Side-chain replacements in a minibinder against RraB

The target was the ribonuclease E inhibitor RraB from Citromicrobium bathyomarinum.

Target sequence: MSVSDERLAAEWATDDEVLRSLASNGDQPEIVRSVDVSFIGDQHQLEALAKDFQADGFELAYWSETDAGEPWLFLKRIQKSDRATIHSMTRRCLQAAEEFGVEHDGWGCMAHNANGPIDNENPA

Starting minibinder: SLRERYRRNGFRDPEFQKYLDDVARHAAVEIFREYPDRSELEEPTFRRIFGSRVFELLREGGFVENPEDLSEEDWAVIRSLANQWLNYIPPQR

Structure prediction before any mutation:
Amino acid sequence: MSVSDERLAAEWATDDEVLRSLASNGDQPEIVRSVDVSFIGDQHQLEALAKDFQADGFELAYWSETDAGEPWLFLKRIQKSDRATIHSMTRRCLQAAEEFGVEHDGWGCMAHNANGPIDNENPA
Amino acid sequence: SLRERYRRNGFRDPEFQKYLDDVARHAAVEIFREYPDRSELEEPTFRRIFGSRVFELLREGGFVENPEDLSEEDWAVIRSLANQWLNYIPPQR
Repeated sequence: MSVSDERLAAEWATDDEVLRSLASNGDQPEIVRSVDVSFIGDQHQLEALAKDFQADGFELAYWSETDAGEPWLFLKRIQKSDRATIHSMTRRCLQAAEEFGVEHDGWGCMAHNANGPIDNENPA
Repeated sequence: SLRERYRRNGFRDPEFQKYLDDVARHAAVEIFREYPDRSELEEPTFRRIFGSRVFELLREGGFVENPEDLSEEDWAVIRSLANQWLNYIPPQR
């Protein structure tokens, strides 16, 4: 359960890159939205991680597999995309990856504004 | 069961709507894995592939058999989801 300051700083820098990309798409970080996190590893450990993450408000989104056939877990939570919330989330994910012996594979979401998910100008 | 709820209420069912959001996410993640350089993915191409993939996932789940099993209103929902998920940033960055 030991995540080094260097590893955390590196992951937070990656978070900031995603946050800049969201901002360039018009994202308003105070708007709640579904945020996804993913993990790759042993099926049994990922199931235990998913159960542990329920206490933090995460739900199962779906299961997939990597090209090498490794189990790939996606969890989702309704939250804001502000920097403090995302940084806290990433710390929690890295700690869990160490605890359960799995790999944290990042996070994602859709950009949102006051009208909901930002869609490209597109007639239906 | 979810299929029973779908038979009764279709796309309006709240539990099916949650499932449909997960189907949409699944489709979007698959597409963006195939197009890691987003500049190569034109919006009309994304919408077409997304709609096709959502339909296939619904068929695989036993909700529909053919495209005409979905009403025009249902397809409009799928097109609206495509417009939203086009800007999705998937995990794996």

All structures and effects on binding here are computational predictions, presumably reasonable but never measured.

The first round, R25Y+I89T, was predicted to weaken binding. In the binder's second helix, Arg25 had formed a salt bridge with target Asp36 and a hydrogen bond with target Ser34; tyrosine packed nearby but made neither. In the binder's tail loop, the smaller Thr89 kept Ile89's contact with target Val18 but lost Leu22. Either replacement could have been responsible.

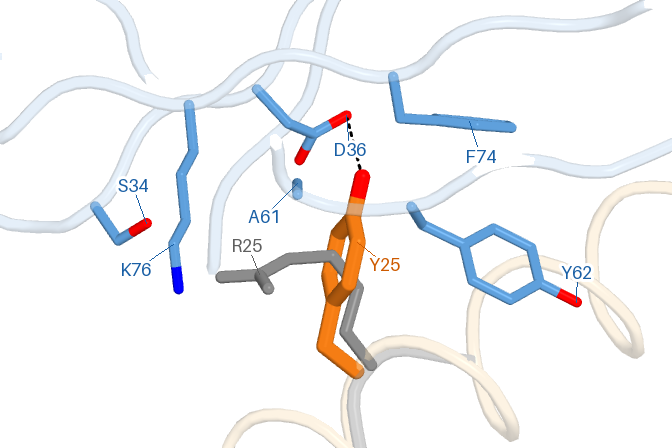
R25Y near target Ser34, Asp36 and Tyr62, with the old side chain gray, the new one orange and target residues blue. The close-ups each come from a single predicted structure, whose polar contacts are dashed; a bond that most other predictions lack is treated as absent in the text.

With R79L+Y88K, computed binding went down sharply, and no reliable complex emerged. Arg79, in the binder's fourth helix, had had no stable contact with the target, whereas Tyr88 in the tail had hydrogen-bonded to target Asp36 and rested against Cys109 and Met110. That made tyrosine the likelier loss, though the pair could not be separated.

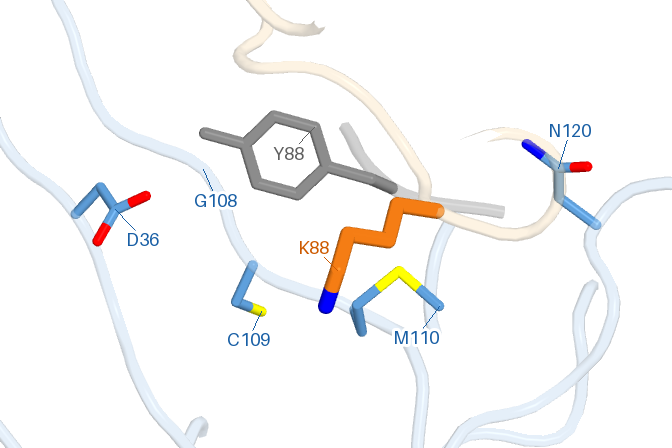
Y88K beside target Asp36, Cys109 and Met110.

V29L was expected to hurt. Val29, on the binder's second helix, had sat against the target's Tyr62 and Phe74, and with leucine the binder could not be placed with confidence. The longer side chain may have been too bulky for these rings.

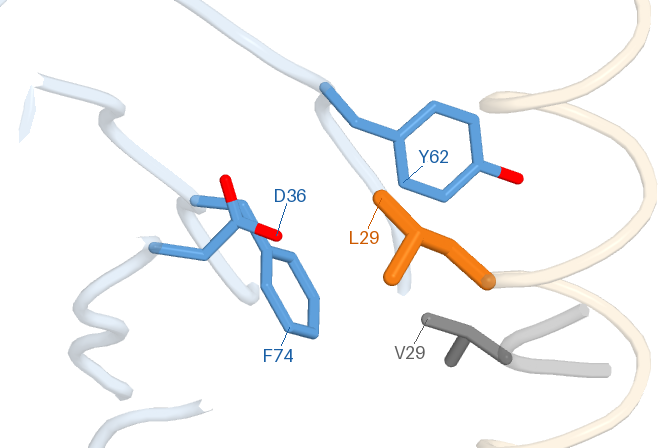
V29L with target Asp36, Tyr62 and Phe74.

D22N was predicted to boost binding greatly. Asp22, also on the second helix, had touched target Ala61 and formed a salt bridge with Lys76. Asparagine still reached that lysine, now through a hydrogen bond, and added one to the Ala61 backbone. An amide can donate hydrogen bonds as well as accept them, which probably suited this exposed stretch of target strand. The variant became the parent sequence.

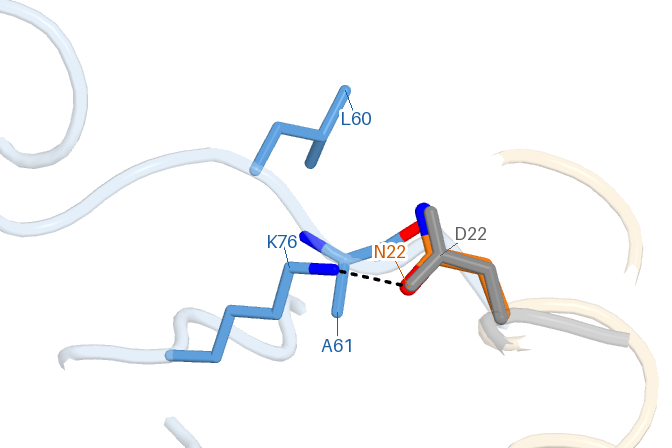
D22N next to target Leu60, Ala61 and Lys76.

Predicted affinity was much lower with R25D. Arginine's position near the positive target Lys76 might have looked unfavorable, and aspartate did form a salt bridge with that lysine. But it gave up target Ser34 and Asp36, and binder Asn22 lost its hold on Ala61 and Lys76. The new charge pair apparently came at the expense of more valuable contacts.

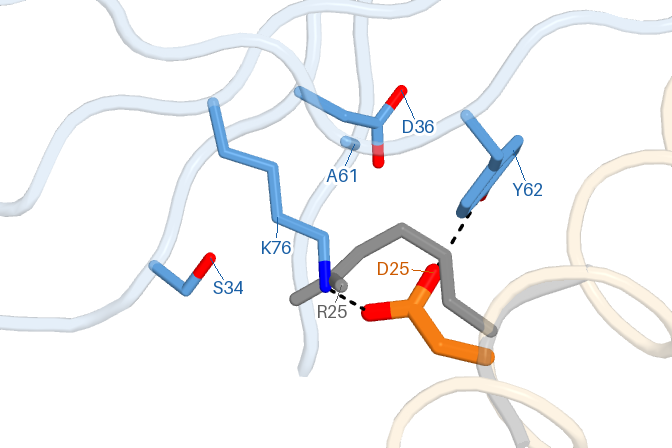
R25D among target Ser34, Asp36, Tyr62 and Lys76.

H26Q+Q92M was predicted to strengthen binding. On the second helix, Gln26 lay against target Tyr62 just as histidine had. In the tail, Gln92 had made a backbone hydrogen bond with target Asp105, while Met92 instead settled against Trp72, a natural partner for a flexible, nonpolar side chain. Binder Arg33 also picked up target Thr66 and Asp67, and binder Ile89 reached Gly108. Both replacements joined D22N in the parent sequence.

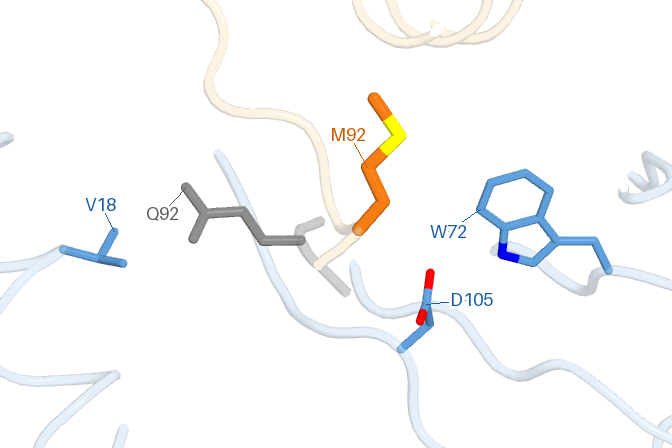
Q92M with target Val18, Trp72 and Asp105.

R25E+Q26N was expected to hurt badly. Glu25 paired with target Lys76 but abandoned Ser34 and Asp36, and the shortened Asn26 no longer stayed on Tyr62. Binder Asp21 lost its own salt bridge to Lys76, and binder Asn22 left Ala61. The pattern resembled R25D, although the replacement at 26 may have contributed.

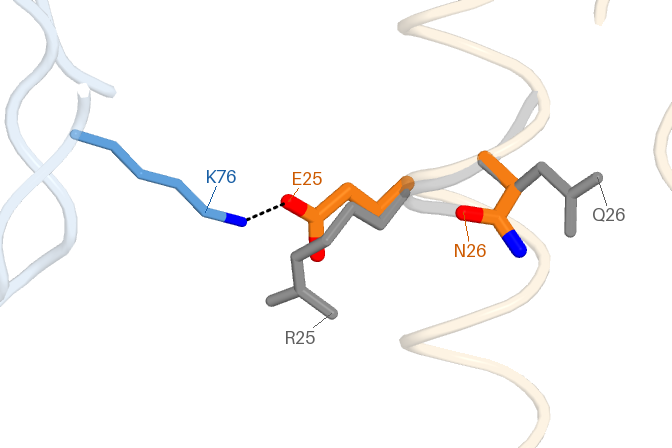
R25E+Q26N near target Lys76, with the old binder laid onto the new pose.

R33H left computed binding essentially unchanged. Farther along the second helix, Arg33 had hydrogen-bonded to the backbone of target Glu65, touched Thr66 and Trp72, and formed a salt bridge with Asp67. Histidine kept only Trp72 and a hydrogen bond to Asp67, suggesting that the rest added little. The parent sequence kept arginine.

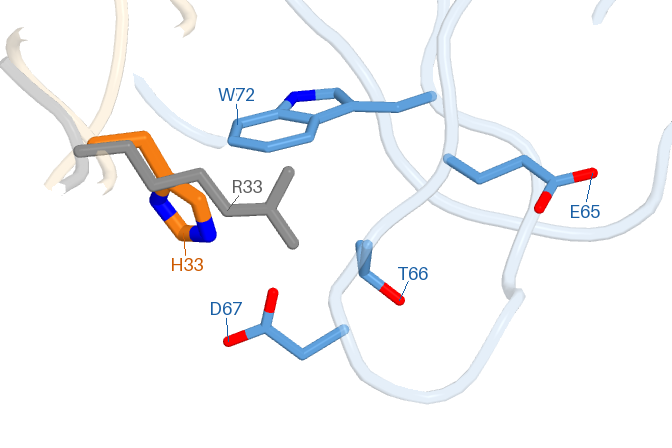
R33H beside target Glu65, Thr66, Asp67 and Trp72.

Computed binding went far down with R25D+P91A. Asp25 again lacked arginine's links to target Ser34 and Asp36. In the tail, Pro91 had nestled against target Asp36, Val37, Ser38, Phe74 and Trp107; alanine kept only Trp107 of these, bonding to its backbone and touching Val18. Since R25D had been very damaging alone, alanine's share was unclear.

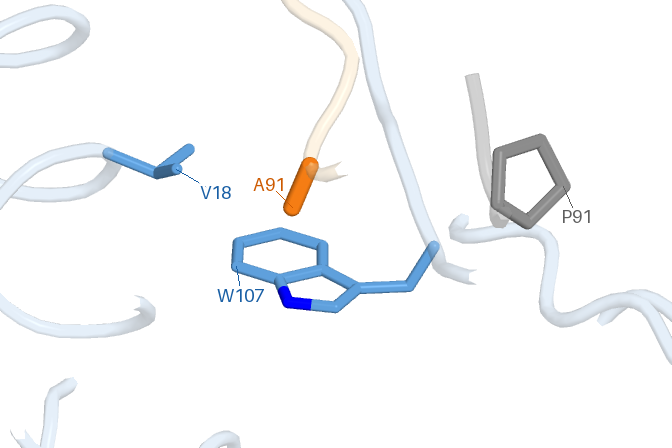
P91A near target Val18 and Trp107, with the old binder laid onto the new pose.

R25D by itself, now in the parent sequence carrying Gln26 and Met92, was again predicted to diminish binding severely. Aspartate traded target Ser34 and Asp36 for a hydrogen bond to Tyr62 and a salt bridge with Lys76. Binder Asp21 and Asn22 both lost that lysine, as though the new acid had competed with them for it.

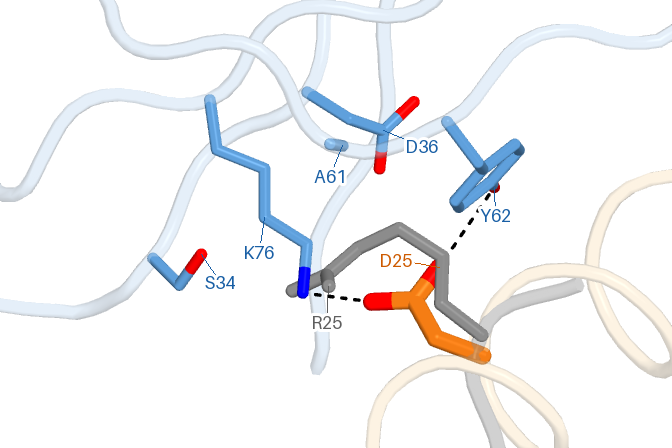
R25D with target Ser34, Asp36, Ala61, Tyr62 and Lys76.

Predicted affinity was about the same after Q26H, which restored the starting residue. Histidine and glutamine both leaned on target Tyr62, and glutamine stayed in the parent sequence. This reversal implied that the earlier gain from H26Q+Q92M had come mainly from methionine.

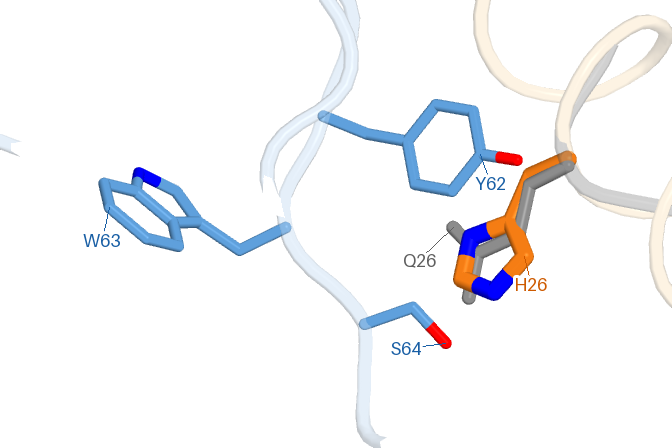
Q26H alongside target Tyr62, Trp63 and Ser64.

R33K was expected to make little difference. Lysine preserved the salt bridge with target Asp67 and the contact with Trp72 while dropping Glu65 and Thr66. As with histidine, reaching Asp67 and Trp72 seemed sufficient, and the replacement was not adopted.

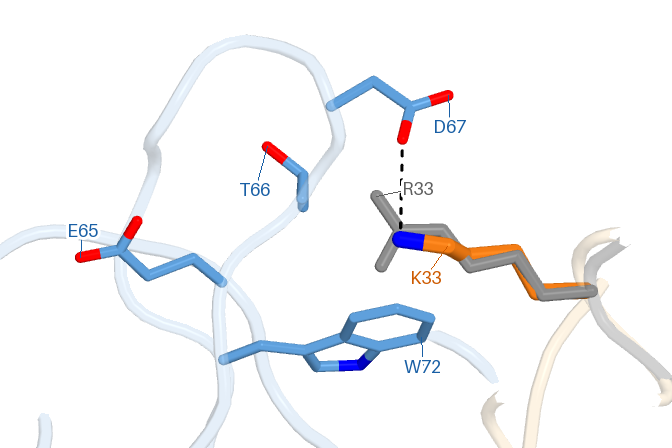
R33K near target Glu65, Thr66, Asp67 and Trp72.

P91V was predicted to weaken binding substantially. Like alanine, valine touched target Val18 and Trp107 and bonded to the Trp107 backbone, but lost proline's contacts with Asp36, Val37, Ser38 and Phe74, including a hydrogen bond to Ser38. Proline's ring restricts the backbone, and it probably held the tail in a shape that fitted these target strands.

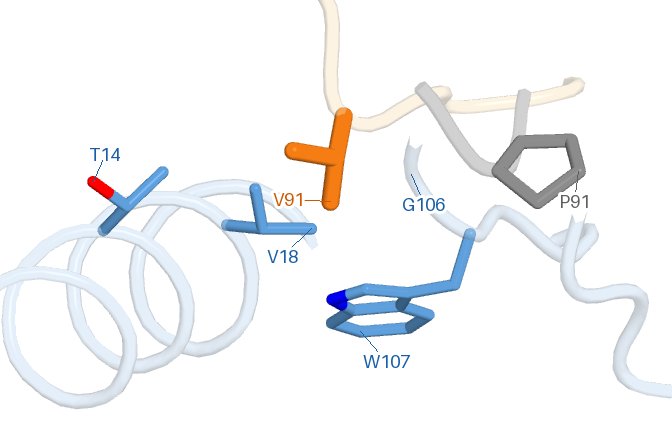
P91V beside target Val18 and Trp107, with the old binder laid onto the new pose.

M92E sent computed binding steeply down. Glutamate left target Trp72 and made the backbone hydrogen bond with Asp105 that glutamine once had, and the contacts gained by binder Arg33 and Ile89 alongside Met92 disappeared. Both polar residues thus seemed poorer partners for the tryptophan, and glutamate may also have been repelled by Asp105.

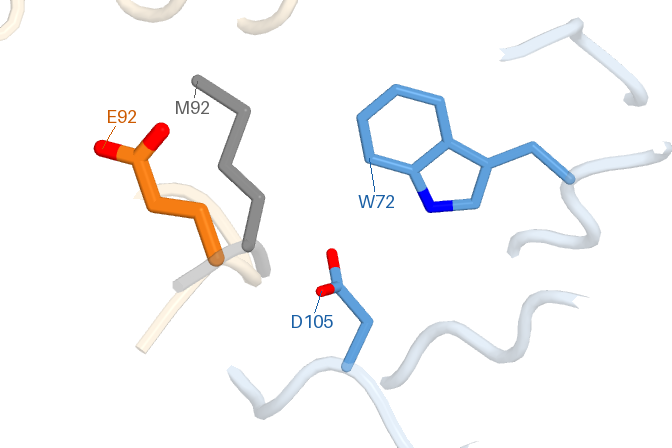
M92E with target Trp72 and Asp105.

With Y88Q, predicted affinity was far lower, and the binder found no trustworthy position on the target. Glutamine can form hydrogen bonds, but it lacks the broad ring that Tyr88 had laid against target Asp36, Cys109 and Met110. Together with the earlier lysine variant, this suggested that polarity alone could not stand in for tyrosine.

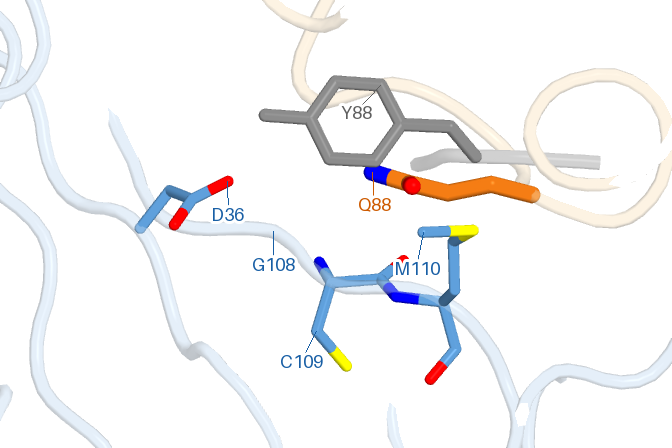
Y88Q near target Asp36, Cys109 and Met110, with the variant laid onto the earlier design's pose.

R25G was expected to hurt a great deal. Glycine only grazed target Tyr62, leaving nothing to engage Ser34 or Asp36, and binder Asp21, Tyr88 and Ile89 also lost contacts. Glycine can destabilize a helix too, but since no acid had been introduced, the result pointed to the loss of arginine itself as the problem common to this position's variants.

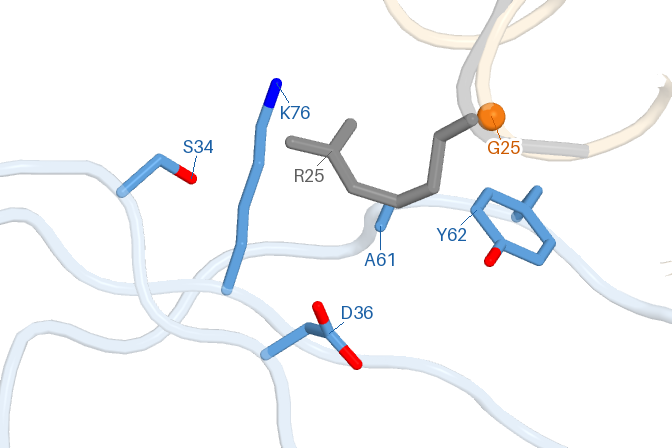
R25G among target Ser34, Asp36, Tyr62 and Lys76.

The best design overall carried D22N+H26Q+Q92M. It had a confidently modelled interface and was predicted to bind much more strongly than the starting minibinder.

Final sequence: SLRERYRRNGFRDPEFQKYLDNVARQAAVEIFREYPDRSELEEPTFRRIFGSRVFELLREGGFVENPEDLSEEDWAVIRSLANQWLNYIPPMR

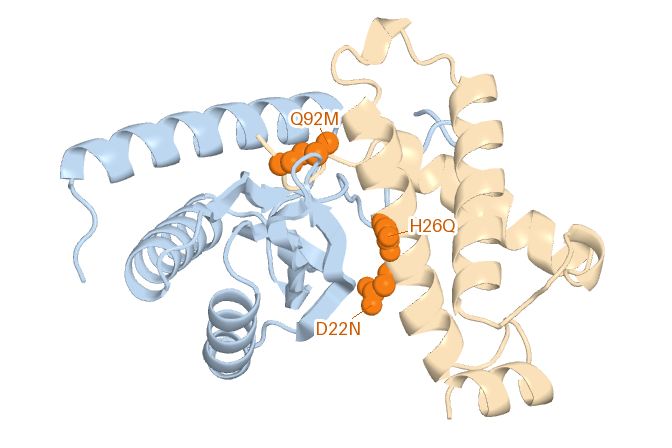
The whole final complex, with the target pale blue, the binder pale orange and the side chains that differ from the start as orange spheres.

The predictions favored a binder that gripped RraB with both its second helix and its tail. On the helix, they preferred a neutral amide at 22 to hydrogen-bond with the target's Ala61 backbone and Lys76, arginine at 25 for target Asp36 and Ser34, and a compact valine at 29 against target Phe74. There was more freedom at 26, where histidine or glutamine served on target Tyr62, and at 33, where arginine, lysine or histidine reached target Asp67 and Trp72.

In the tail, they favored tyrosine at 88 between target Asp36 and Met110, proline at 91 against the strands bearing Ser38, Phe74 and Trp107, and nonpolar methionine at 92 on target Trp72. Isoleucine at 89 covered target Val18 and Leu22, though it was never tested alone. The changes to avoid were removing Arg25, even to gain a salt bridge with target Lys76, enlarging Val29, giving up the ring at 88 or 91, and placing an acid at 92.